The target is 3-dehydroquinate dehydratase from Thermodesulfatator, and the binder is an 81-residue minibinder.

Target sequence: MICVSLVEKTRGEALQALARAESLADLIEIRLDALESPEIDLFLERANKSLLFTYRAREEGGLKESSLEERLNYLNQAAQKKAFAVDLELASGEQAISELKRACQKTKLLLSFHNFQGTPAQEELKEIARQMKEAGADLGKIVTYAREPEEALIPLSLISWARKELSFPLIAFAMGEAGCFSRVVCLLLGSPWTYAALPLGEKAAPGQLRADTLRSIFEKLKTT
Starting design: MESDDDLPSEAEFDRLLERIAAFDPRYRRLVEVFRELFREAGRAAKRSLVRAFDYLVRKAAEHPAEYRAFFDELRDFLDRQ

Predicted starting complex, target first:
Amino acid sequence: MICVSLVEKTRGEALQALARAESLADLIEIRLDALESPEIDLFLERANKSLLFTYRAREEGGLKESSLEERLNYLNQAAQKKAFAVDLELASGEQAISELKRACQKTKLLLSFHNFQGTPAQEELKEIARQMKEAGADLGKIVTYAREPEEALIPLSLISWARKELSFPLIAFAMGEAGCFSRVVCLLLGSPWTYAALPLGEKAAPGQLRADTLRSIFEKLKTT
Amino acid sequence: MESDDDLPSEAEFDRLLERIAAFDPRYRRLVEVFRELFREAGRAAKRSLVRAFDYLVRKAAEHPAEYRAFFDELRDFLDRQ
Repeated sequence: MICVSLVEKTRGEALQALARAESLADLIEIRLDALESPEIDLFLERANKSLLFTYRAREEGGLKESSLEERLNYLNQAAQKKAFAVDLELASGEQAISELKRACQKTKLLLSFHNFQGTPAQEELKEIARQMKEAGADLGKIVTYAREPEEALIPLSLISWARKELSFPLIAFAMGEAGCFSRVVCLLLGSPWTYAALPLGEKAAPGQLRADTLRSIFEKLKTT
Repeated sequence: MESDDDLPSEAEFDRLLERIAAFDPRYRRLVEVFRELFREAGRAAKRSLVRAFDYLVRKAAEHPAEYRAFFDELRDFLDRQ
């Protein structure tokens, strides 16, 4: 699946971006931290594709300051309204995760980890994935930063390992120009989805690819 | 779209793919998948692919048991689809 991330600042711009994303995406991520006035209902009413709601914490790459309480308030609303998925950082802690998990009756709980400074050792990332599963996530997301392409092989190696050893769906790749290939290759290893930007849209993270490019790639790969 | 200085050539990437195919005939489907990926990829993805695969091919020649595992995992996943 291709997940298109929307990072528009106003509700009006985000709804226009949502409409443009419908032809390119299998899943659409609403970055609530990008919105001047965060909103759940309007996106759920207008979308024809599944929605992922994310309120990214500033310390893991969020676009504005926010309290954990505020982030949980919106993610709980999205889960109660049966959004496809909600994204919460593993670092939010057991109490926050347990609270959000209780709201996830029909909603997938995605727990996430981002390191913008580099790529930790493989065993450290494996431990993070185990903690995500133990905390009750339906799937995990581990994103690192690569200055050299070989660093991106570390998060990529987790996808098959988590599937085989943990029976746990894991999204994993590296940010940065050197890690750009990993945003495509992760799908070829069995990542549940990857993240992309709209053509002419803002990127949600360094190294994010255009959704039209990814769509074209995977349409051709289906016939190979 | 971009200057030629910013885009690796298909010929450059094809040389890396030929080396992968030489490691094991069972990598042929994987090689075709990556050829299509490269053709459709934008500038940043093309550069990233060439750099990553240049590294992998060199290491797989030097340490075949360790580094060919990456290609084996990709092949095995593609075969299950």

No binding measurement enters into anything below: the structures and the effects of every change are computed predictions.

## Round 1: F34L + A45R + S48E + R68E

The changes start from the starting design, the first running best. On binder helix 2, F34 packs against target V185 and L188. On helix 3, A45 only just reaches target C180, while S48 sits against target C180 and F181 and hydrogen-bonds to the backbone of A178, C180 and F181. R68, on helix 4, has no lasting contact with the target.

Verdict on F34L + A45R + S48E + R68E? Detrimental, by a large predicted margin. The model settles on no trustworthy pose, so there are no new contacts to read. A likely contributor is the charge that S48E and A45R bring close to C180, though four changes made together can't be separated. The starting design stays the running best.

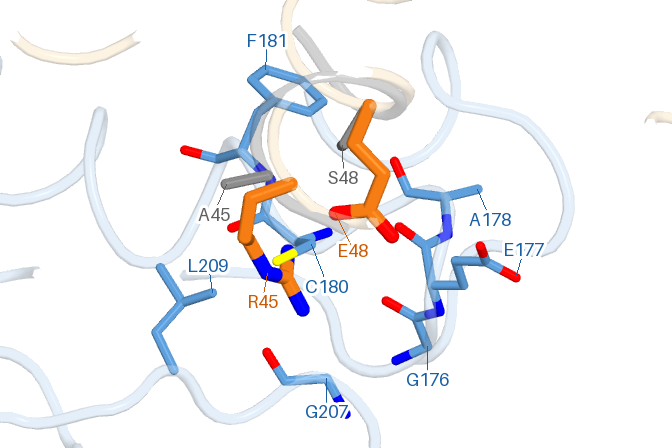
S48E and A45R laid onto the earlier pose near target C180 and F181, with old side chains gray, new ones orange and target residues blue. The close-ups each come from a single predicted structure, whose polar contacts are dashed; a bond that most other predictions lack is treated as absent in the text.

## Round 2: A44G + R51K

Both residues are on binder helix 3. A44 grazes target C180. R51 forms a salt bridge with target E148 and rests against P149.

Is the A44G + R51K variant a stronger binder? No, it's predicted to be a much weaker one. Again the computed pose can't be trusted. Lysine keeps arginine's positive charge, so the lost salt bridge is not an obvious explanation; glycine, which makes helices more flexible, may contribute. The running best is unchanged.

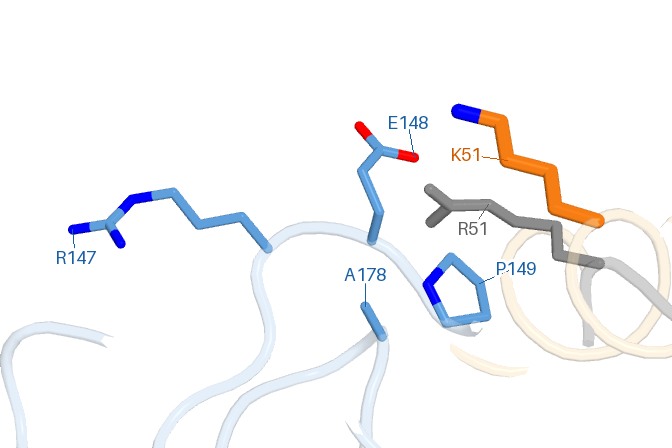
R51K beside target E148 and P149.

## Round 3: S48K + Y55M

S48 has the same contacts as in Round 1: packing on target C180 and F181, plus hydrogen bonds to the backbone there. Further along helix 3, Y55 lies against target E150 and L153.

For binding to the target, is the S48K + Y55M variant an upgrade or a downgrade? A downgrade, and a large one by prediction. No dependable pose comes out, so the fate of either contact is unknown. Lysine is long and charged where serine was small and neutral, which probably suits the surface around C180 and F181 poorly. Y55M could also share the blame. Neither change is kept.

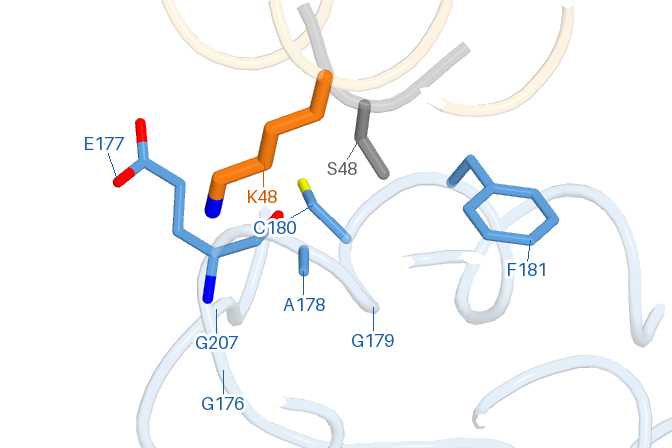
S48K laid onto the earlier pose beside target A178, C180 and F181.

## Round 4: L56F + L74A

L56, on helix 3, packs against target L153. L74, on helix 4, covers target L188 and L189.

Is L56F + L74A something I'd regret ordering, binding-wise? Probably; predicted binding gets worse, though this time the pose holds. F56 keeps L153 and adds target F181, while A74 keeps L188 but loses L189. Elsewhere, binder E36 gains a salt bridge with target K220, F70 reaches L156, and S48 swaps its hydrogen bond to the F181 backbone for one to E177. E40 loses its hydrogen bond to S216 and its packing on K220. Alanine's smaller side chain may leave L189 less well covered, but the pair doesn't isolate that. The running best carries on without them.

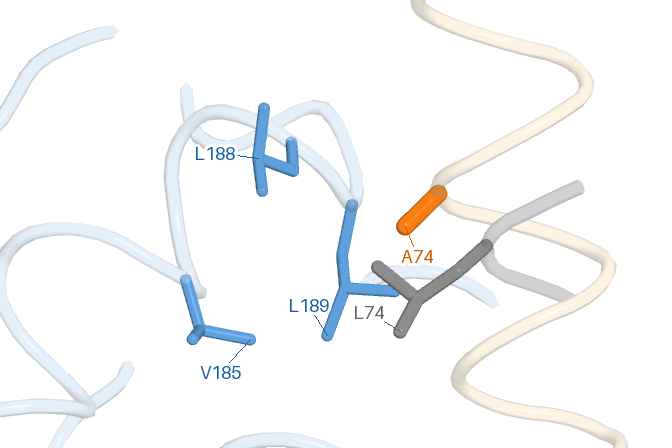
L74A beside target L188 and L189.

## Round 5: L49I + R51N

L49, on helix 3, packs on target F181. R51 still pairs with target E148 and touches P149.

Verdict on L49I + R51N? Detrimental, with a large predicted loss. The model offers no reliable pose. Asparagine has no positive charge to pair with E148, a plausible part of the problem, but L49I changes at the same time. Both are dropped.

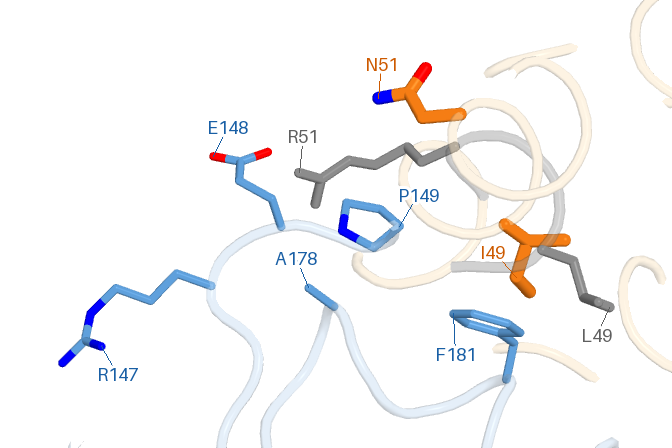
R51N and L49I near target E148, P149 and F181.

## Round 6: E36F

E36, on helix 2, sits at the edge of the interface, with only slight contact to target K220 and L221.

Is the E36F variant a stronger binder? Yes, it's predicted to be stronger. F36 now packs on target I217, K220 and L221. The likely reason is that a large nonpolar ring covers this patch better than a charged glutamate. As the only change, E36F earns the predicted gain itself, and it becomes part of the new running best.

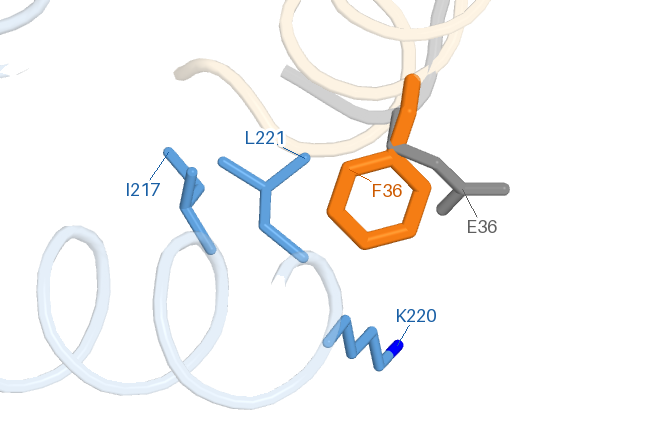
E36F against target I217, K220 and L221.

## Round 7: G42S + L56K

G42 lies in the loop between helices 2 and 3, with a faint contact to target T213. L56 packs on target L153.

For binding to the target, is the G42S + L56K variant an upgrade or a downgrade? A downgrade, predicted to be large. No pose is firm enough to show new contacts. Lysine's charge is a poor match for a leucine neighbor, which may explain much of the drop, though G42S can't be cleared. The design with F36 remains the running best.

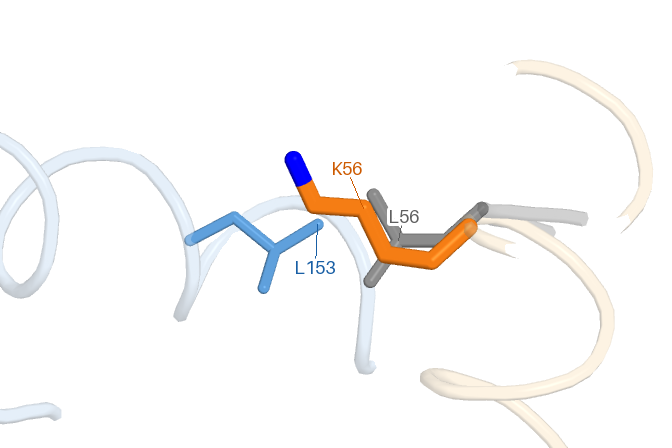
L56K facing target L153.

## Round 8: S48D

In the running best, S48 packs on target C180 and F181 and hydrogen-bonds to the backbone of F181.

Is S48D something I'd regret ordering, binding-wise? Probably; predicted binding gets much worse. The pose is lost, and here only one residue differs. Aspartate is close to serine in size but carries a negative charge, so charge is the likelier trouble. That fits with S48E and S48K, which both appeared in failing sets. Serine stays.

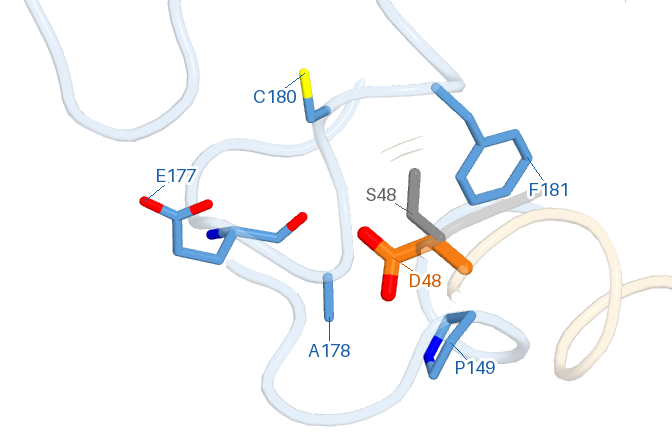
S48D near target E177, A178, C180 and F181.

## Round 9: L37I + A44M

L37, on helix 2, packs on target V184 and I217. A44, on helix 3, has slight contact with target E177 and C180.

Verdict on L37I + A44M? Beneficial, with a large predicted gain. I37 keeps the same two neighbors, while M44 packs properly on E177 and C180. S48 adds a hydrogen bond to the backbone of E177, and F36 gives up L221. Methionine's longer nonpolar side chain probably helps fill the space near C180, but the two changes aren't tested apart. Both join the running best.

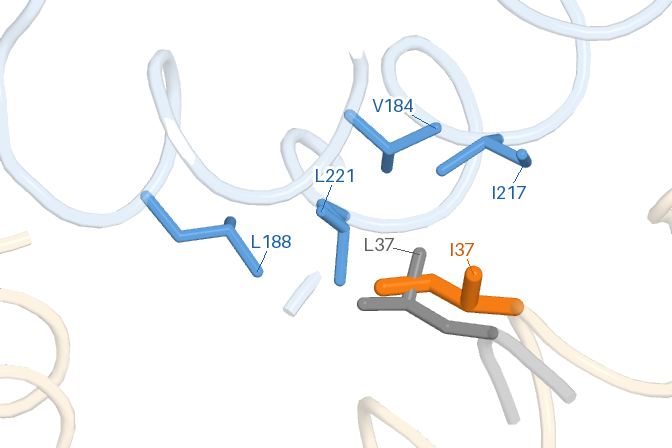
L37I beside target V184 and I217.

## Round 10: L49S + R51Q + A52P + F77Q

On helix 3, L49 and A52 both pack on target F181, and R51 pairs with target E148 and touches P149. On helix 4, F77 packs on target L188, L189 and G190.

Is the L49S + R51Q + A52P + F77Q variant a stronger binder? No, it's predicted to be far weaker. There's no credible pose to compare. Proline tends to break helices, so A52P is a reasonable suspect, though three other contact residues change with it. All four are set aside.

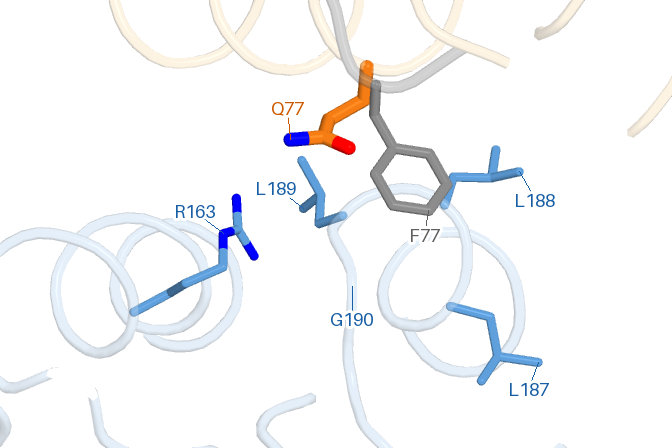
F77Q near target L188, L189 and G190.

## Round 11: V33Y + F36P + A45G + F77K

On helix 2, V33 touches target L221 and F36 packs on I217 and K220. A45, on helix 3, brushes target C180 and L209. F77, on helix 4, covers target L188, L189 and G190.

For binding to the target, is the V33Y + F36P + A45G + F77K variant an upgrade or a downgrade? A downgrade, again large by prediction. The modelled complex is too uncertain to yield contacts. Proline within helix 2 may disturb the helix as well as remove F36's ring, but the set hides each change's share. The running best stands.

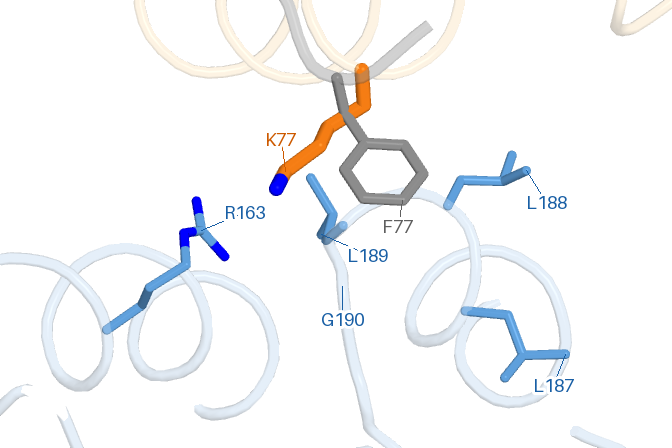
F77K near target L188, L189 and G190.

## Round 12: E40Y + A45L + E73D + F77N

E40, on helix 2, hydrogen-bonds to target S216 and packs on I217. A45 has its slight contact with target C180 and L209. On helix 4, E73 hydrogen-bonds to target S160 and forms a salt bridge with K164, and F77 packs on L188, L189 and G190.

Is E40Y + A45L + E73D + F77N something I'd regret ordering, binding-wise? No, it's predicted to improve binding. Y40 trades its old contacts for packing on K220. L45 now packs on C180, F181, V184 and L209. D73 keeps the K164 salt bridge and packs on S160. N77 lets go of G190 but hydrogen-bonds to the backbone of L188 while still packing on L188 and L189. Leucine's larger nonpolar side chain is a likely help at 45, yet credit belongs to the set. All four enter the new running best.

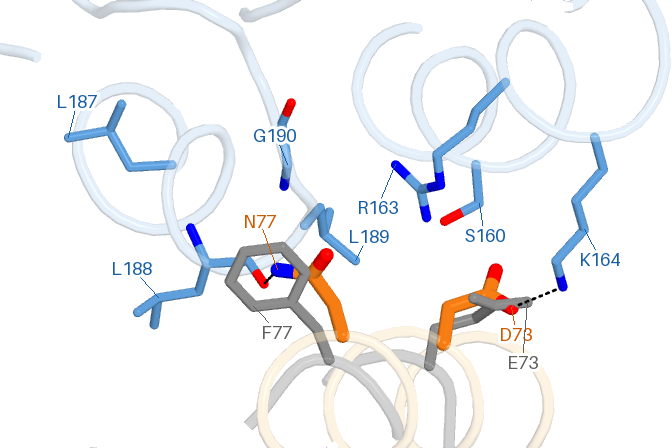
F77N and E73D near target S160, K164, L188 and L189.

## Round 13: L74F

L74 packs on target L188 and L189.

Verdict on L74F? Detrimental, as predicted. F74 still touches both leucines, and the one listed loss is elsewhere: L45 no longer packs on L209. The contacts explain little; perhaps the bulkier ring fits less comfortably. Leucine stays in the running best.

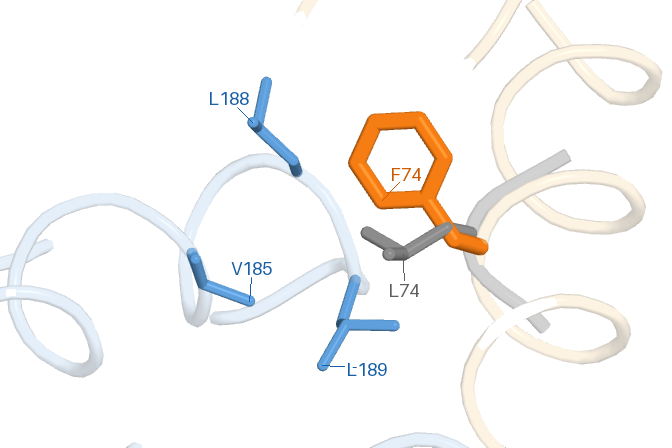
L74F against target L188 and L189.

## Round 14: F34V

F34 packs on target V185 and L188.

Is the F34V variant a stronger binder? No, it's predicted to bind about as well. V34 is too small to hold a steady contact, but I37 picks up L188, and F70 exchanges V185 for L189. Those neighbors may make up for the lost ring. With no predicted gain, the running best keeps F34.

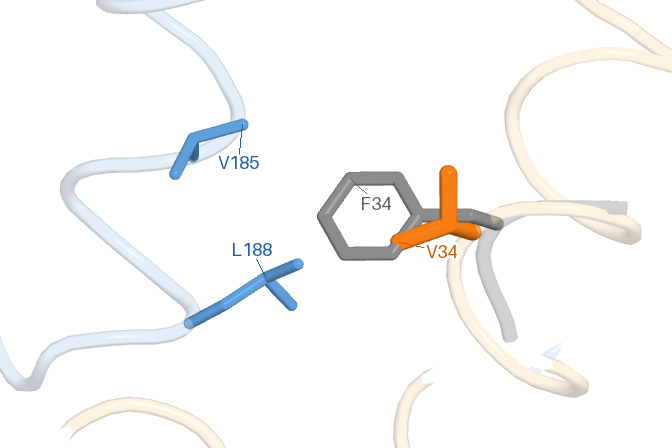
F34V near target V185 and L188.

## Round 15: I37L + L45R + Y55R + N77Q

I37 packs on target V184, I217 and L221; L45 on C180, F181, V184 and L209; Y55 on E150 and L153. N77 hydrogen-bonds to the L188 backbone and packs on L188 and L189.

For binding to the target, is the I37L + L45R + Y55R + N77Q variant an upgrade or a downgrade? A downgrade, with a large predicted loss. No pose can be relied on. L45R puts a charge into a mostly nonpolar cluster, a likely but unisolated cause. Nothing carries forward.

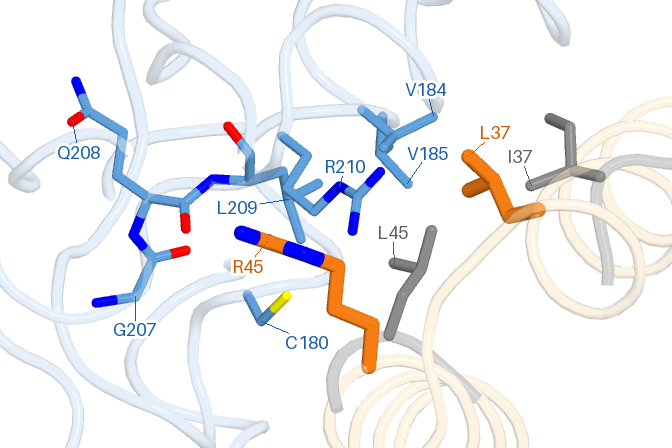
L45R and I37L laid onto the earlier pose near target C180, V184 and L209.

## Round 16: Y55L + L56W

Neighbors on helix 3, Y55 packs on target E150 and L153, and L56 on L153.

Is Y55L + L56W something I'd regret ordering, binding-wise? Probably; binding is predicted to get worse. L55 swaps L153 for P149 and keeps E150, while W56 holds L153 and adds F181. Binder Y67 gains a hydrogen bond to E150 and packing on L153, and F70 reaches L189. With so much gained, the contacts don't explain the drop. Y55 and L56 remain.

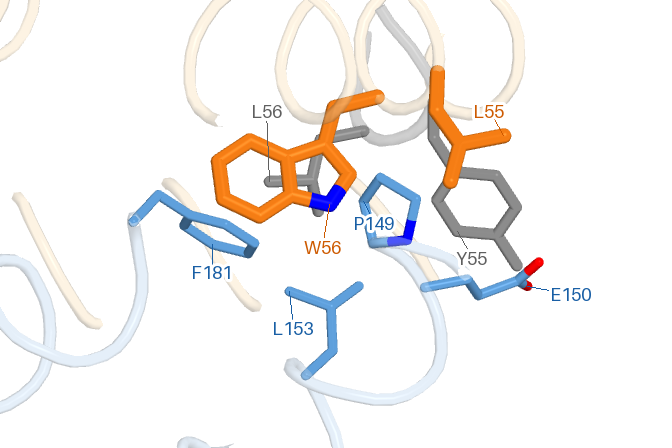
Y55L and L56W near target P149, E150, L153 and F181.

## Round 17: Y40Q + Y55E + L74K + N77L

Y40 packs on target K220, Y55 on E150 and L153, and L74 on L188 and L189. N77 hydrogen-bonds to the L188 backbone and packs on the same two leucines.

Verdict on Y40Q + Y55E + L74K + N77L? Detrimental, by a wide predicted margin. The pose falls apart in the model. Lysine's charge probably sits badly against two leucines, but three other changes obscure its part. The running best is untouched.

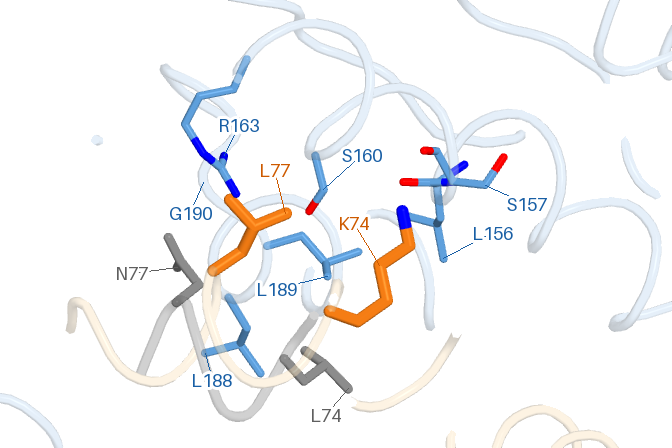
L74K and N77L laid onto the earlier pose near target L188 and L189.

## Round 18: L49R + L74D

L49 packs on target F181, and L74 on target L188 and L189.

Is the L49R + L74D variant a stronger binder? No, it's predicted to be much weaker. No confident complex forms in the model. Both changes replace a nonpolar side chain with a charged one against nonpolar neighbors, a plausible shared cause. Neither is kept.

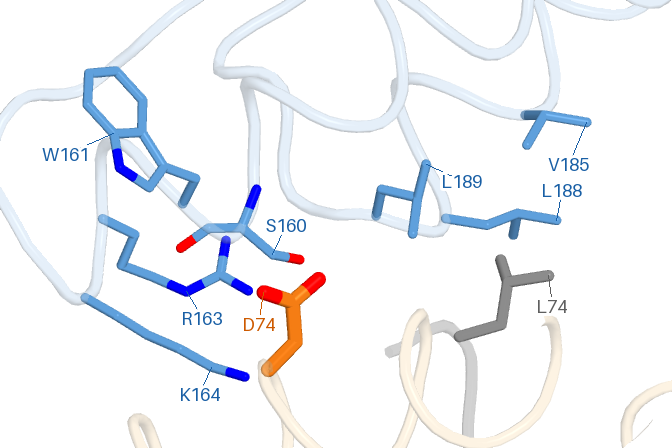
L74D laid onto the earlier pose near target L188 and L189.

## Where the design ends up

The overall best is the Round 12 design. It carries E36F + L37I + E40Y + A44M + A45L + E73D + F77N and is predicted to bind far more strongly than the starting design.

Final design: MESDDDLPSEAEFDRLLERIAAFDPRYRRLVEVFRFIFRYAGRMLKRSLVRAFDYLVRKAAEHPAEYRAFFDDLRDNLDRQ

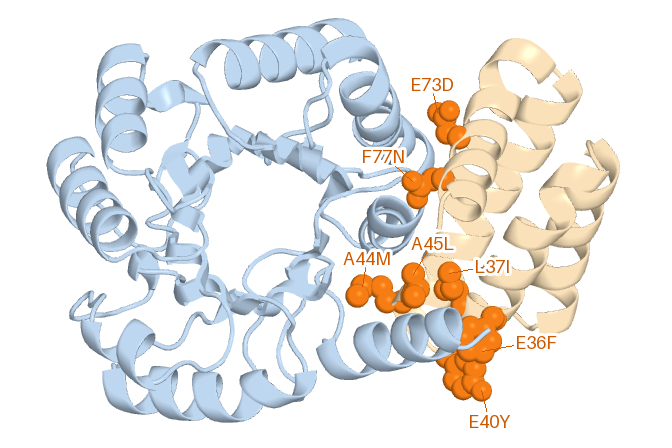
The whole final complex, with the target pale blue, the binder pale orange and the changed side chains as orange spheres.

## What this target wants from a binder

The predictions favor a mostly nonpolar face with a few well-placed polar contacts. At 36, an aromatic ring over target I217, K220 and L221 is the clearest gain, since E36F is tested alone. At 44 and 45, methionine and leucine near target C180 look favorable, but each arrives with other changes.

Position 48 calls for a small, neutral, polar residue: serine reaches the target's backbone, and all three charged replacements fail, aspartate on its own. Position 74 favors leucine. Phenylalanine alone is worse, and alanine, lysine and aspartate all sit in losing sets.

Keeping R51 opposite target E148, and L49, Y55 and L56 near F181, E150 and L153, is the cautious choice, because every set that changes them loses. Position 34 is more forgiving, at least toward valine. At 77, asparagine works within a winning set, while the failures of glutamine, lysine and leucine there are all tangled with other changes.

What to avoid, as far as these predictions go, is charge facing C180, F181, L188 or L189, and proline inside the binder's helices.